# An antibody Fv against a Paenibacillus antibiotic biosynthesis monooxygenase

Target monooxygenase: MYIEMLTIVVQEGFAEQVAARFTAPAEVEKAEGFLDLSVMAKRPSKGEQEVIVMIRWSSEAHWKAWEVSEPHLEGHRRERERGKPPFVVSSKSAVYAVHATKGPAGAE

Starting Fv: VH: QVQLVQSGAEVKKPGSSVKVSCKASGYTFSTHLLHWVRQAPGQGLEWIGYILPLYDLTEYNQNFKDKATITADESTNTAYMELSSLRSEDTAFYFCARLGKEHAYWGQGTTVTVSS VL: DIQLTQSPSSLSASVGDRVTMSCKSSQSLSQVSNGDHLLAWYQQKPGKAPKLLIYWASKLASGVPSRFSGSGSGTDFTLTISSLQPEDIATYYCHQSLSGYTFGGGTKLEIK

In silico complex, binder last:
């Protein structure tokens, strides 16, 4: 399992706009190996709020196939043309290989 | 139009190896997972593994880790599956396929027959 | 690994009959984020490659006749043919891609 994390810092009050952008039906949900997407918001501090978009992939290969796919590249092109929203302070991405997972006791 | 065209039927002796090819066209070969699937005579479908050609990344069904080796040649848009140490129970149809969530594309299948 | 169990293993019916067959998964096939079920149904005729009929448990693939439908959730899924046609003689496989890639054992459909 492979996790992609996008960390987005926004002006306070705009976390919902980030969440709506990533929870609308999208091409990524159709990608082979996409498992789920979660949008998480940290408590606001000093007029800013951190939002994390976490995407779970079946494997590194599935994530890499998405990264070079036409739907993904087209989405990047549209974002570049639209420009950065003025309420976004910063963004950063990172990827992680999952080394261990624990479930609830007695889960399958 | 996506097409997957496989190499012809193979007849092999036990203990030998075989290499089946799958030539892809109609899409960007390097950036899509290509799968291999086995079907023994009168039996169901069994997933062998996949390759992402651009990065030479593979994953195998545990039952095939010691049997199958999947490779790709981006210059010819061709994937390969090599089966080693052939036994009579390796006699089957072998398919290459793209197995997306909304679309699937399959090669025509290659018969591998292992007999003395 | 996720196991898929299909039943019955074989089925015989007459043209015009409503036909159902089932697939049971050892684990839920629901995606947590959206509740969609990663189960597909394939039709395979003798000597041919499998053909995708149903994806996401219930969505009809392009070019597939509307007499085919899929239903179910969680671990229990059904393929239905509302009015059996002679060309529907085939073996039907369920398939999951949530964790690894697994096929069911198949249901062989014959016409009486």
């Amino acid at each position: 399992m492979y996790i992609e994390m996008l960390t987005i810092v926004v002006q306070e009050g705009f976390a919902e706009q980030v969440a709506a952008r990533f929870t609308a039906p999208a091409e990524v949900e159709k990608a082979e190996g996409f498992l789920d997407l979660s949008v998480m918001a940290k408590r606001p501090s000093k007029g800013e709020q951190e939002v994390i978009v976490m995407i779970r992939w079946s494997s590194e290969a599935h994530w890499k196939a998405w990264e070079v796919s036409e739907p993904h590249l087209e989405g990047h092109r549209r974002e570049r043309e639209r420009g950065k929203p003025p309420f976004v302070v910063s963004s950063k991405s990172a990827v992680y290989a999952v080394h261990a997972t624990k479930g609830p006791a007695g889960a399958e | 139009q996506v097409q997957l065209v496989q190499s012809g039927a193979e007849v092999k002796k036990p203990g030998s190896s075989v290499k089946v090819s799958c030539k892809a066209s109609g899409y960007t070969f390097s950036t899509h997972l290509l799968h291999w699937v086995r079907q023994a005579p009168g039996q169901g479908l069994e997933w062998i593994g996949y390759i992402l050609p651009l990065y030479d990344l593979t994953e195998y069904n545990q039952n095939f880790k010691d049997k199958a080796t999947i490779t790709a040649d981006e210059s010819t848009n061709t994937a390969y599956m090599e089966l080693s140490s052939l036994r009579s129970e390796d006699t089957a149809f072998y398919f290459c396929a793209r197995l997306g969530k909304e679309h699937a594309y399959w090669g025509q299948g290659t018969t591998v027959t292992v007999s003395s | 690994d996720i196991q898929l169990t299909q039943s019955p293993s074989s089925l015989s019916a007459s043209v015009g009959d409503r036909v159902t067959m089932s697939c049971k998964s050892s684990q839920s096939l629901s995606q947590v984020s959206n509740g969609d079920h990663l189960l597909a149904w394939y039709q395979q005729k003798p000597g041919k490659a499998p053909k995708l009929l149903i994806y996401w448990a219930s969505k009809l693939a392009s070019g597939v006749p509307s007499r085919f439908s899929g239903s179910g959730s969680g671990t229990d899924f059904t393929l239905t043919i509302s009015s059996l046609q002679p060309e529907d003689i085939a073996t039907y496989y369920c398939h999951q891609s949530l964790s690894g890639y697994t096929f069911g054992g198949g249901t062989k459909l014959e016409i009486k």

The site ran from target Glu29 to Asp36 and continued on a second segment, Ser59 to Val68, which was mostly helical. CDR-H3 and CDR-L1 met the first segment, while CDR-H1 and CDR-H2 covered the second. Between them, VH His35 and VL Tyr101 hydrogen-bonded to target Glu32.

Numbering is sequential along each chain, and residues without a VH or VL label belong to the target. All structures and changes in binding were computed, not measured.

## Around Lys30 and the adjoining strand

The first mutant combined VH lysine 101 to isoleucine, VL asparagine 34 to lysine and VL serine 99 to aspartate; predicted binding was enhanced. VH Ile101 gave up backbone hydrogen bonds but stayed against Lys30, which gained a salt bridge to VH Glu102. VL Lys34 lay against Glu29, and VL Asp99 made no lasting contact. Removing a positive charge beside Lys30 may have helped. This mutant became the running best.

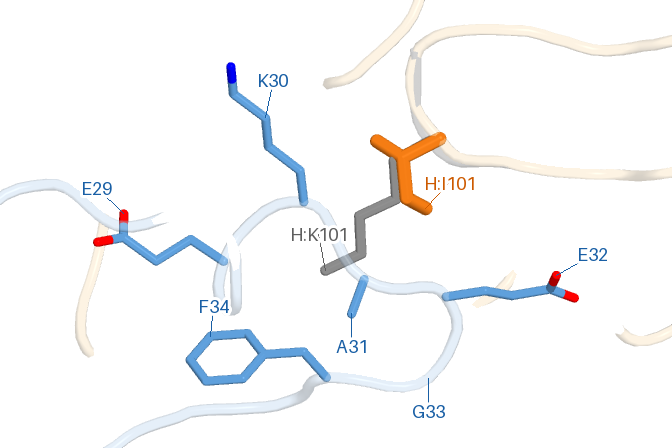
VH lysine 101 (gray) to isoleucine (orange), with target Glu29 through Phe34 (blue). Throughout, dashed lines are the polar contacts of just the one model drawn; the discussion ignores those that don't recur across predictions.

When VH glutamate 102 to glutamine, VL valine 32 to isoleucine and VL leucine 38 to phenylalanine were introduced, predicted binding stayed about the same. Both larger VL side chains reached Leu35, but neutral VH Gln102 lost the Lys30 salt bridge. The effects may have cancelled, and the running best was unchanged.

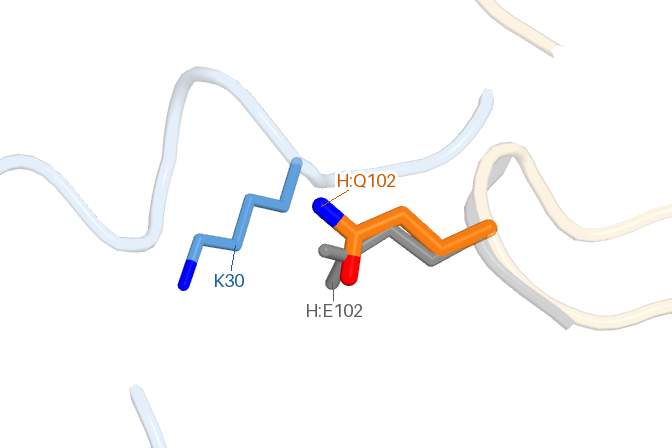
VH glutamate 102 to glutamine, with target Lys30.

## The His62 helix and the Glu32 loop

Together, VH leucine 33 to tyrosine, VH tyrosine 50 to phenylalanine and VH glutamate 59 to lysine were predicted to be highly unfavorable. All three positions had bordered His62, where a bulkier VH residue 33 may not have fitted. The mutant could not be placed reliably, so this remained a guess.

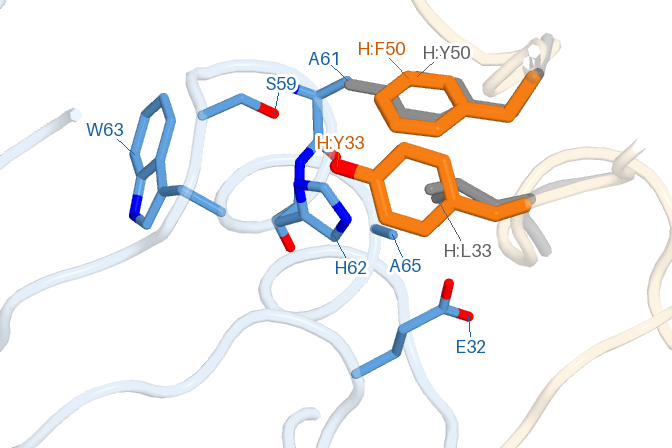
VH leucine 33 to tyrosine and VH tyrosine 50 to phenylalanine, overlaid on the earlier pose, with target Glu32, Ser59, Ala61 and His62.

The next mutant carried VH leucine 99 to arginine, VH glutamate 102 to threonine and VL serine 33 to lysine; predicted binding was diminished. VH Thr102 lost hold of Lys30, and neither new basic residue found a salt bridge, again suggesting that the VH Glu102 pairing mattered.

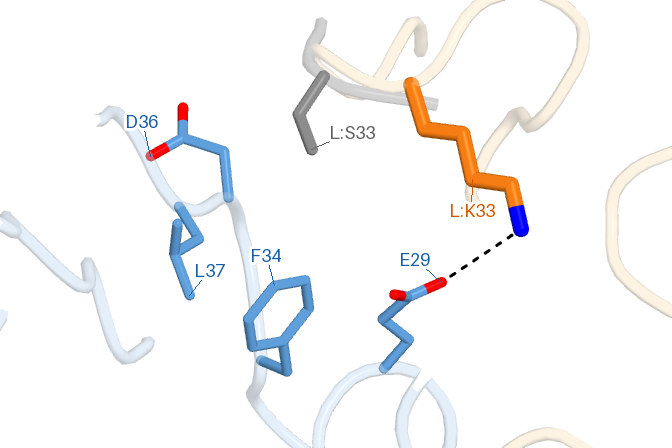
VL serine 33 to lysine, with target Glu29, Phe34, Asp36 and Leu37.

With VH threonine 31 to alanine, VH tyrosine 50 to aspartate, VH leucine 57 to valine and VH isoleucine 101 to valine, binding was expected to weaken sharply. Each mutation shrank a side chain that had touched the target, and one put a charge beside Ala61. Lost packing was plausible, but no dependable structure emerged.

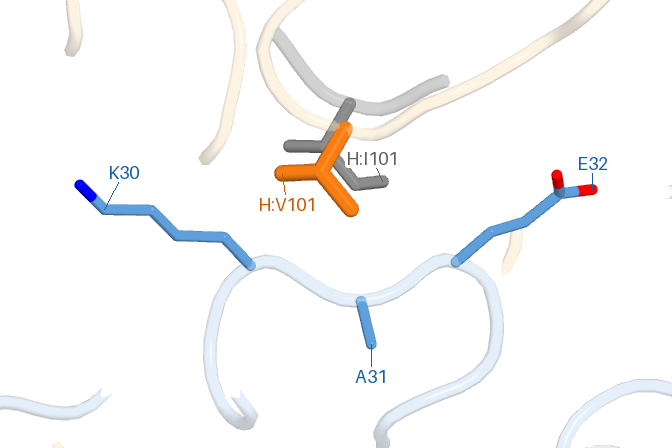
VH isoleucine 101 to valine, with target Lys30, Ala31 and Glu32.

## The flanks at Leu35 and Lys64

The combination of VH leucine 57 to valine, VL leucine 38 to glutamine, VL tryptophan 56 to arginine and VL leucine 98 to tyrosine was computed to be very unfavorable. All three new VL residues formed hydrogen bonds. However, the tryptophan's packing against Glu29 and Lys30 disappeared, the Lys30 salt bridge broke, and VH Val57 only grazed Ala61. The added polar contacts apparently could not repay these losses.

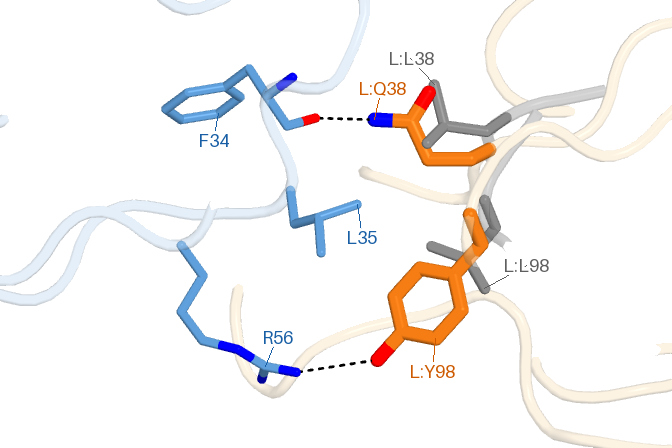
VL leucine 98 to tyrosine and VL leucine 38 to glutamine, with target Phe34, Leu35 and Arg56.

Another mutant had VH tyrosine 55 to glutamate, VH glutamate 102 to aspartate and VL lysine 34 back to asparagine; modelled binding fell. VH Asp102 kept the Lys30 salt bridge without the packing, and VL Asn34 let go of Glu29. VH Glu55 paired with Lys64 but sat near Glu60, whose repulsion may have offset the gain.

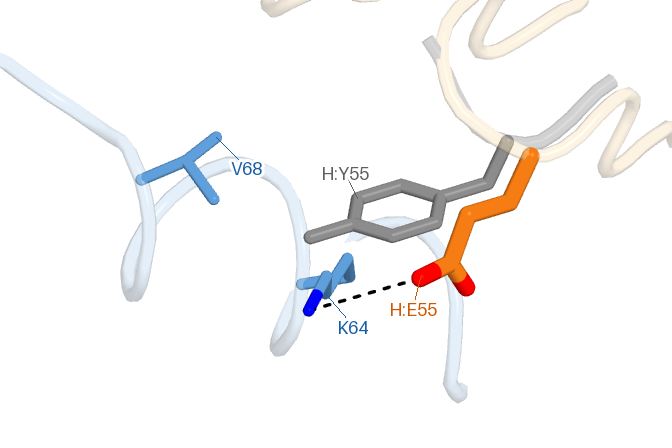
VH tyrosine 55 to glutamate, with target Lys64 and Val68.

When VL valine 32 to isoleucine and VL leucine 38 to phenylalanine were introduced with VL serine 97 to asparagine, predicted binding improved. VL Ile32 rested on Leu35 and Asp36, and VL Phe38 on Leu35, while VL Asn97, like the serine, only brushed Ser58. This time VH Glu102 was retained, which may have let the extra hydrophobic contact pay off, although VL Asn97 could have contributed. This became the running best.

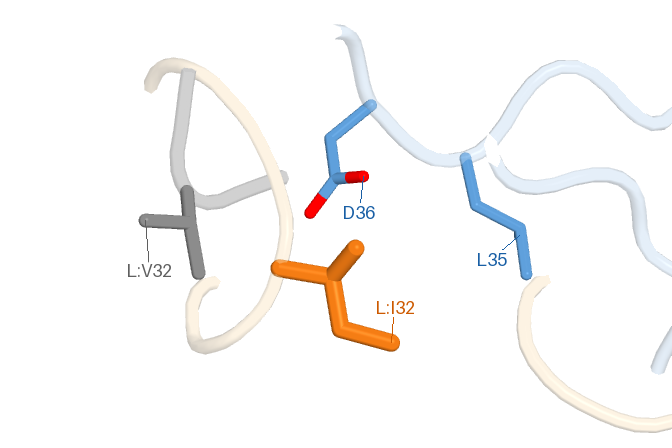
VL valine 32 to isoleucine, with target Leu35 and Asp36.

## The center around Glu32 and Ala61

VH isoleucine 101 to glutamate, VL isoleucine 32 to arginine and VL leucine 98 to phenylalanine were jointly predicted to be strongly unfavorable. VH Glu101 lost close contact with Lys30 and Glu32, and VL Arg32 left Leu35 without pairing with Asp36. VL Phe98 did reach Leu35, but trading two packed isoleucines for charged residues probably cost more.

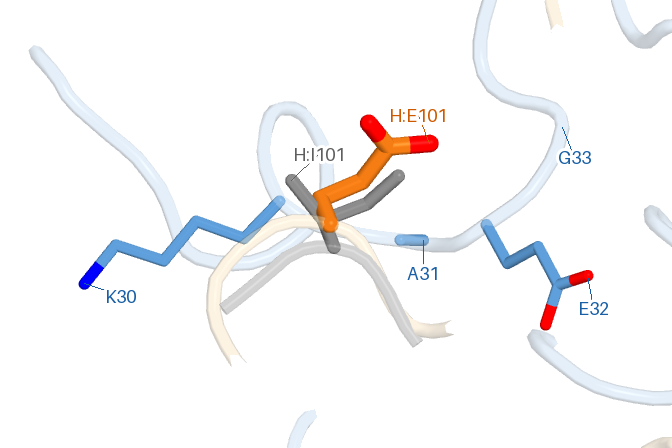
VH isoleucine 101 to glutamate, with target Lys30 through Gly33.

A further mutant combined VH leucine 57 to glycine, VH leucine 99 to isoleucine, VH glycine 100 to arginine and VL tyrosine 101 to glycine; predicted binding dropped greatly. Its placement was uncertain, but glycine could not supply the hydrogen bonds that VL Tyr101 had made to Glu32 and His62. VH Arg100 might also have crowded the center.

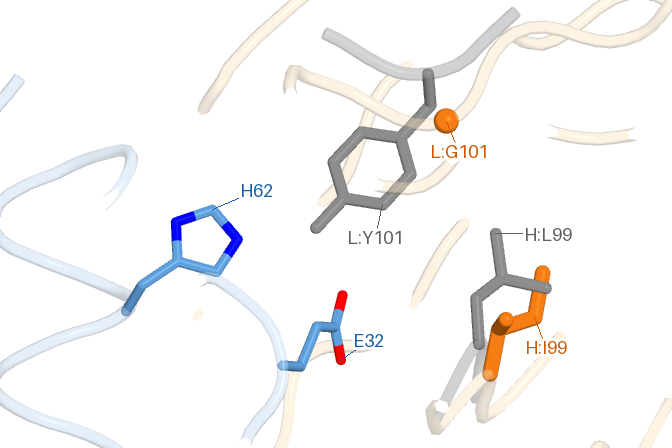
VL tyrosine 101 to glycine and VH leucine 99 to isoleucine, overlaid on the earlier pose, with target Glu32 and His62.

On introducing VH leucine 54 to phenylalanine, VH leucine 57 to tyrosine and VL asparagine 97 to aspartate, binding was predicted to weaken severely. The leucines had lain against Val68 and Ala61. Aromatic rings may have been too bulky there, though no trustworthy complex was available to show it.

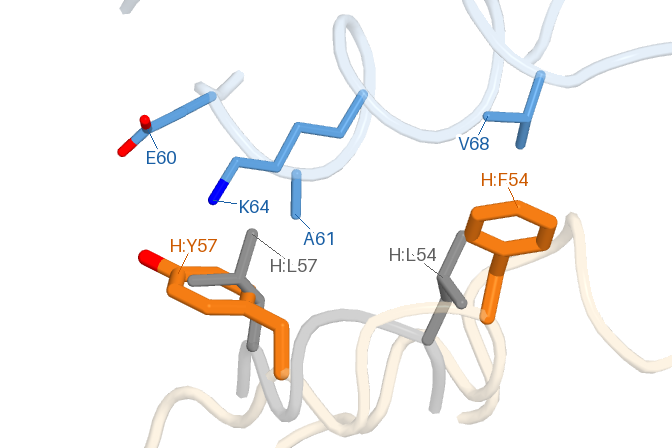
VH leucine 57 to tyrosine and VH leucine 54 to phenylalanine, with target Glu60, Ala61, Lys64 and Val68.

The set of VH tyrosine 50 to leucine, VL glutamine 31 to lysine, VL histidine 37 to arginine and VL leucine 98 to tyrosine was favorable for predicted binding. VH Leu50 lost the hydrogen bond to Ser59, but VH Leu33 extended its packing from His62 to Glu32, Ala61 and Ala65, perhaps because the smaller neighbor let the helix settle closer. VL Lys31 and VL Arg37 lightly touched acidic Glu108 and Glu29, respectively, and VL Tyr98 remained peripheral. No single mutation could be credited, and all four entered the running best.

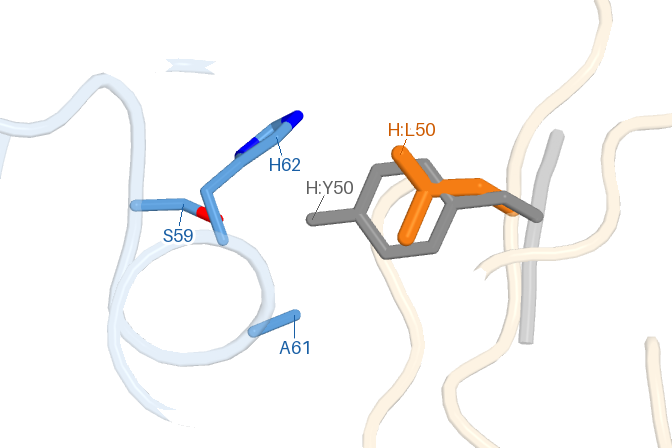
VH tyrosine 50 to leucine, with target Ser59, Ala61 and His62.

The next mutant had VH leucine 33 to asparagine, VH histidine 35 to aspartate and VH isoleucine 101 to arginine; computed binding was much diminished. Despite new backbone hydrogen bonds, it lost most of the packing at VH position 33, the VH His35 bond to Glu32 and the Lys30 salt bridge. An acid was probably a poor partner for Glu32.

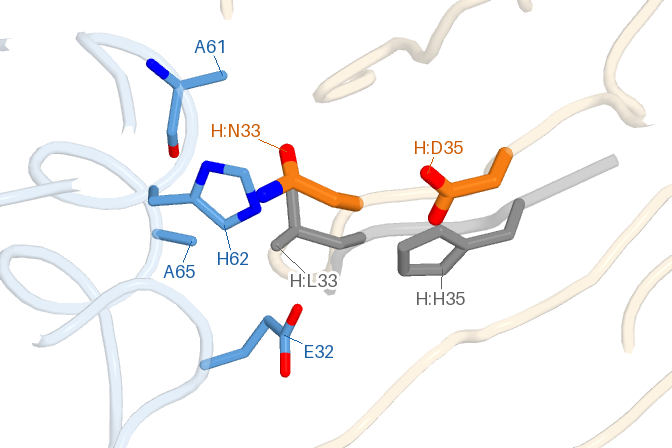
VH leucine 33 to asparagine and VH histidine 35 to aspartate, with target Glu32, Ala61, His62 and Ala65.

With VH threonine 31 to phenylalanine, VH leucine 57 to aspartate, VH leucine 99 to asparagine and VL tyrosine 101 to arginine, binding was expected to be far weaker. Salt bridges formed from VL Arg101 to Glu32 and from VH Asp57 to Lys64. However, VH Asp57 lost the leucine's packing on Glu60 and Ala61 and brought like charge near Glu60, which may partly explain the decline.

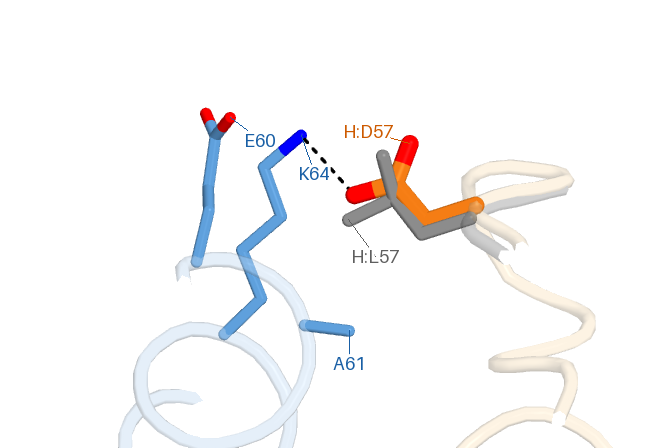
VH leucine 57 to aspartate, with target Glu60, Ala61 and Lys64.

Reverting VH leucine 50 to tyrosine, VH isoleucine 101 to lysine, VL phenylalanine 38 to leucine and VL tyrosine 98 to leucine was predicted to be highly unfavorable. Hydrogen bonds to Ser59, Glu29 and Phe34 returned, and Leu35 stayed covered, but VH Leu33 withdrew from Ala61 and Ala65. This suggested that close helix packing outweighed those bonds.

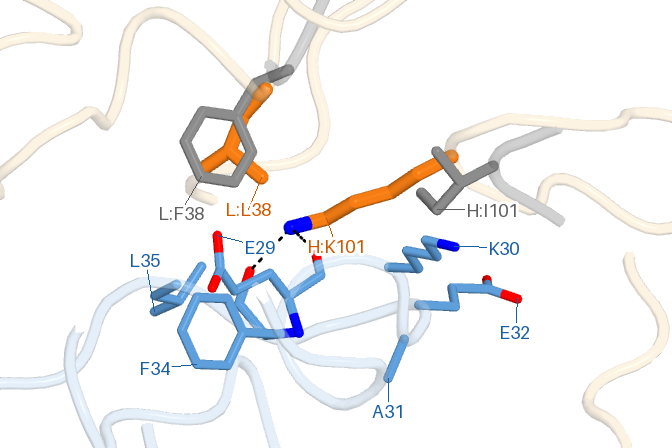
VH isoleucine 101 to lysine and VL phenylalanine 38 to leucine, with target Glu29, Lys30, Glu32, Phe34 and Leu35.

## The whole interface

The best design was the mutant that introduced VH Leu50. It also carried VH Ile101 and, in VL, Lys31, Ile32, Lys34, Arg37, Phe38, Asn97, Tyr98 and Asp99. Its interface was modelled with confidence, and its predicted binding was far better than that of the starting Fv.

Final Fv: VH: QVQLVQSGAEVKKPGSSVKVSCKASGYTFSTHLLHWVRQAPGQGLEWIGLILPLYDLTEYNQNFKDKATITADESTNTAYMELSSLRSEDTAFYFCARLGIEHAYWGQGTTVTVSS VL: DIQLTQSPSSLSASVGDRVTMSCKSSQSLSKISKGDRFLAWYQQKPGKAPKLLIYWASKLASGVPSRFSGSGSGTDFTLTISSLQPEDIATYYCHQNYDGYTFGGGTKLEIK

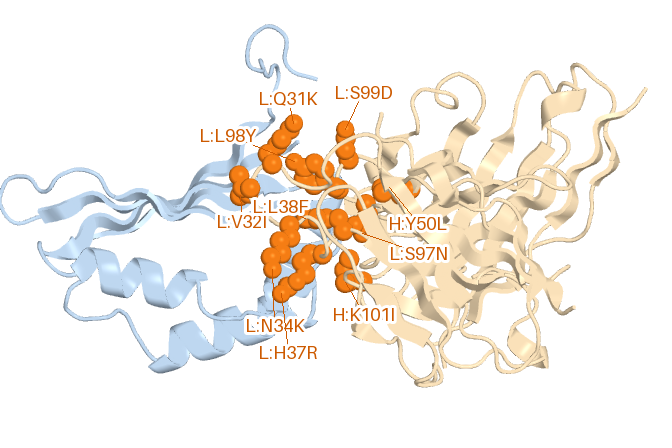
The final complex, with the target pale blue, the binder pale orange and side chains that differ from the start as orange spheres.

The predictions favored a polar center surrounded by close nonpolar packing. VH His35 and VL Tyr101 supplied hydrogen bonds to Glu32, with the tyrosine also holding His62. Lys30 was best served by glutamate at VH 102 and tryptophan at VL 56. The helix suited leucines at VH 33, 52 and 57, tyrosine at VH 55, and leucine nearby at VH 50. Isoleucine at VH 101 covered Glu32, while VL Ile32 and VL Phe38 covered Asp36 and Leu35.

Because mutations came in groups, these preferences remained inferences. The predictions argued against charged residues at VH 101, acids near Glu60, shrinking or enlarging VH Leu57, and giving up packing merely to gain a hydrogen bond or salt bridge.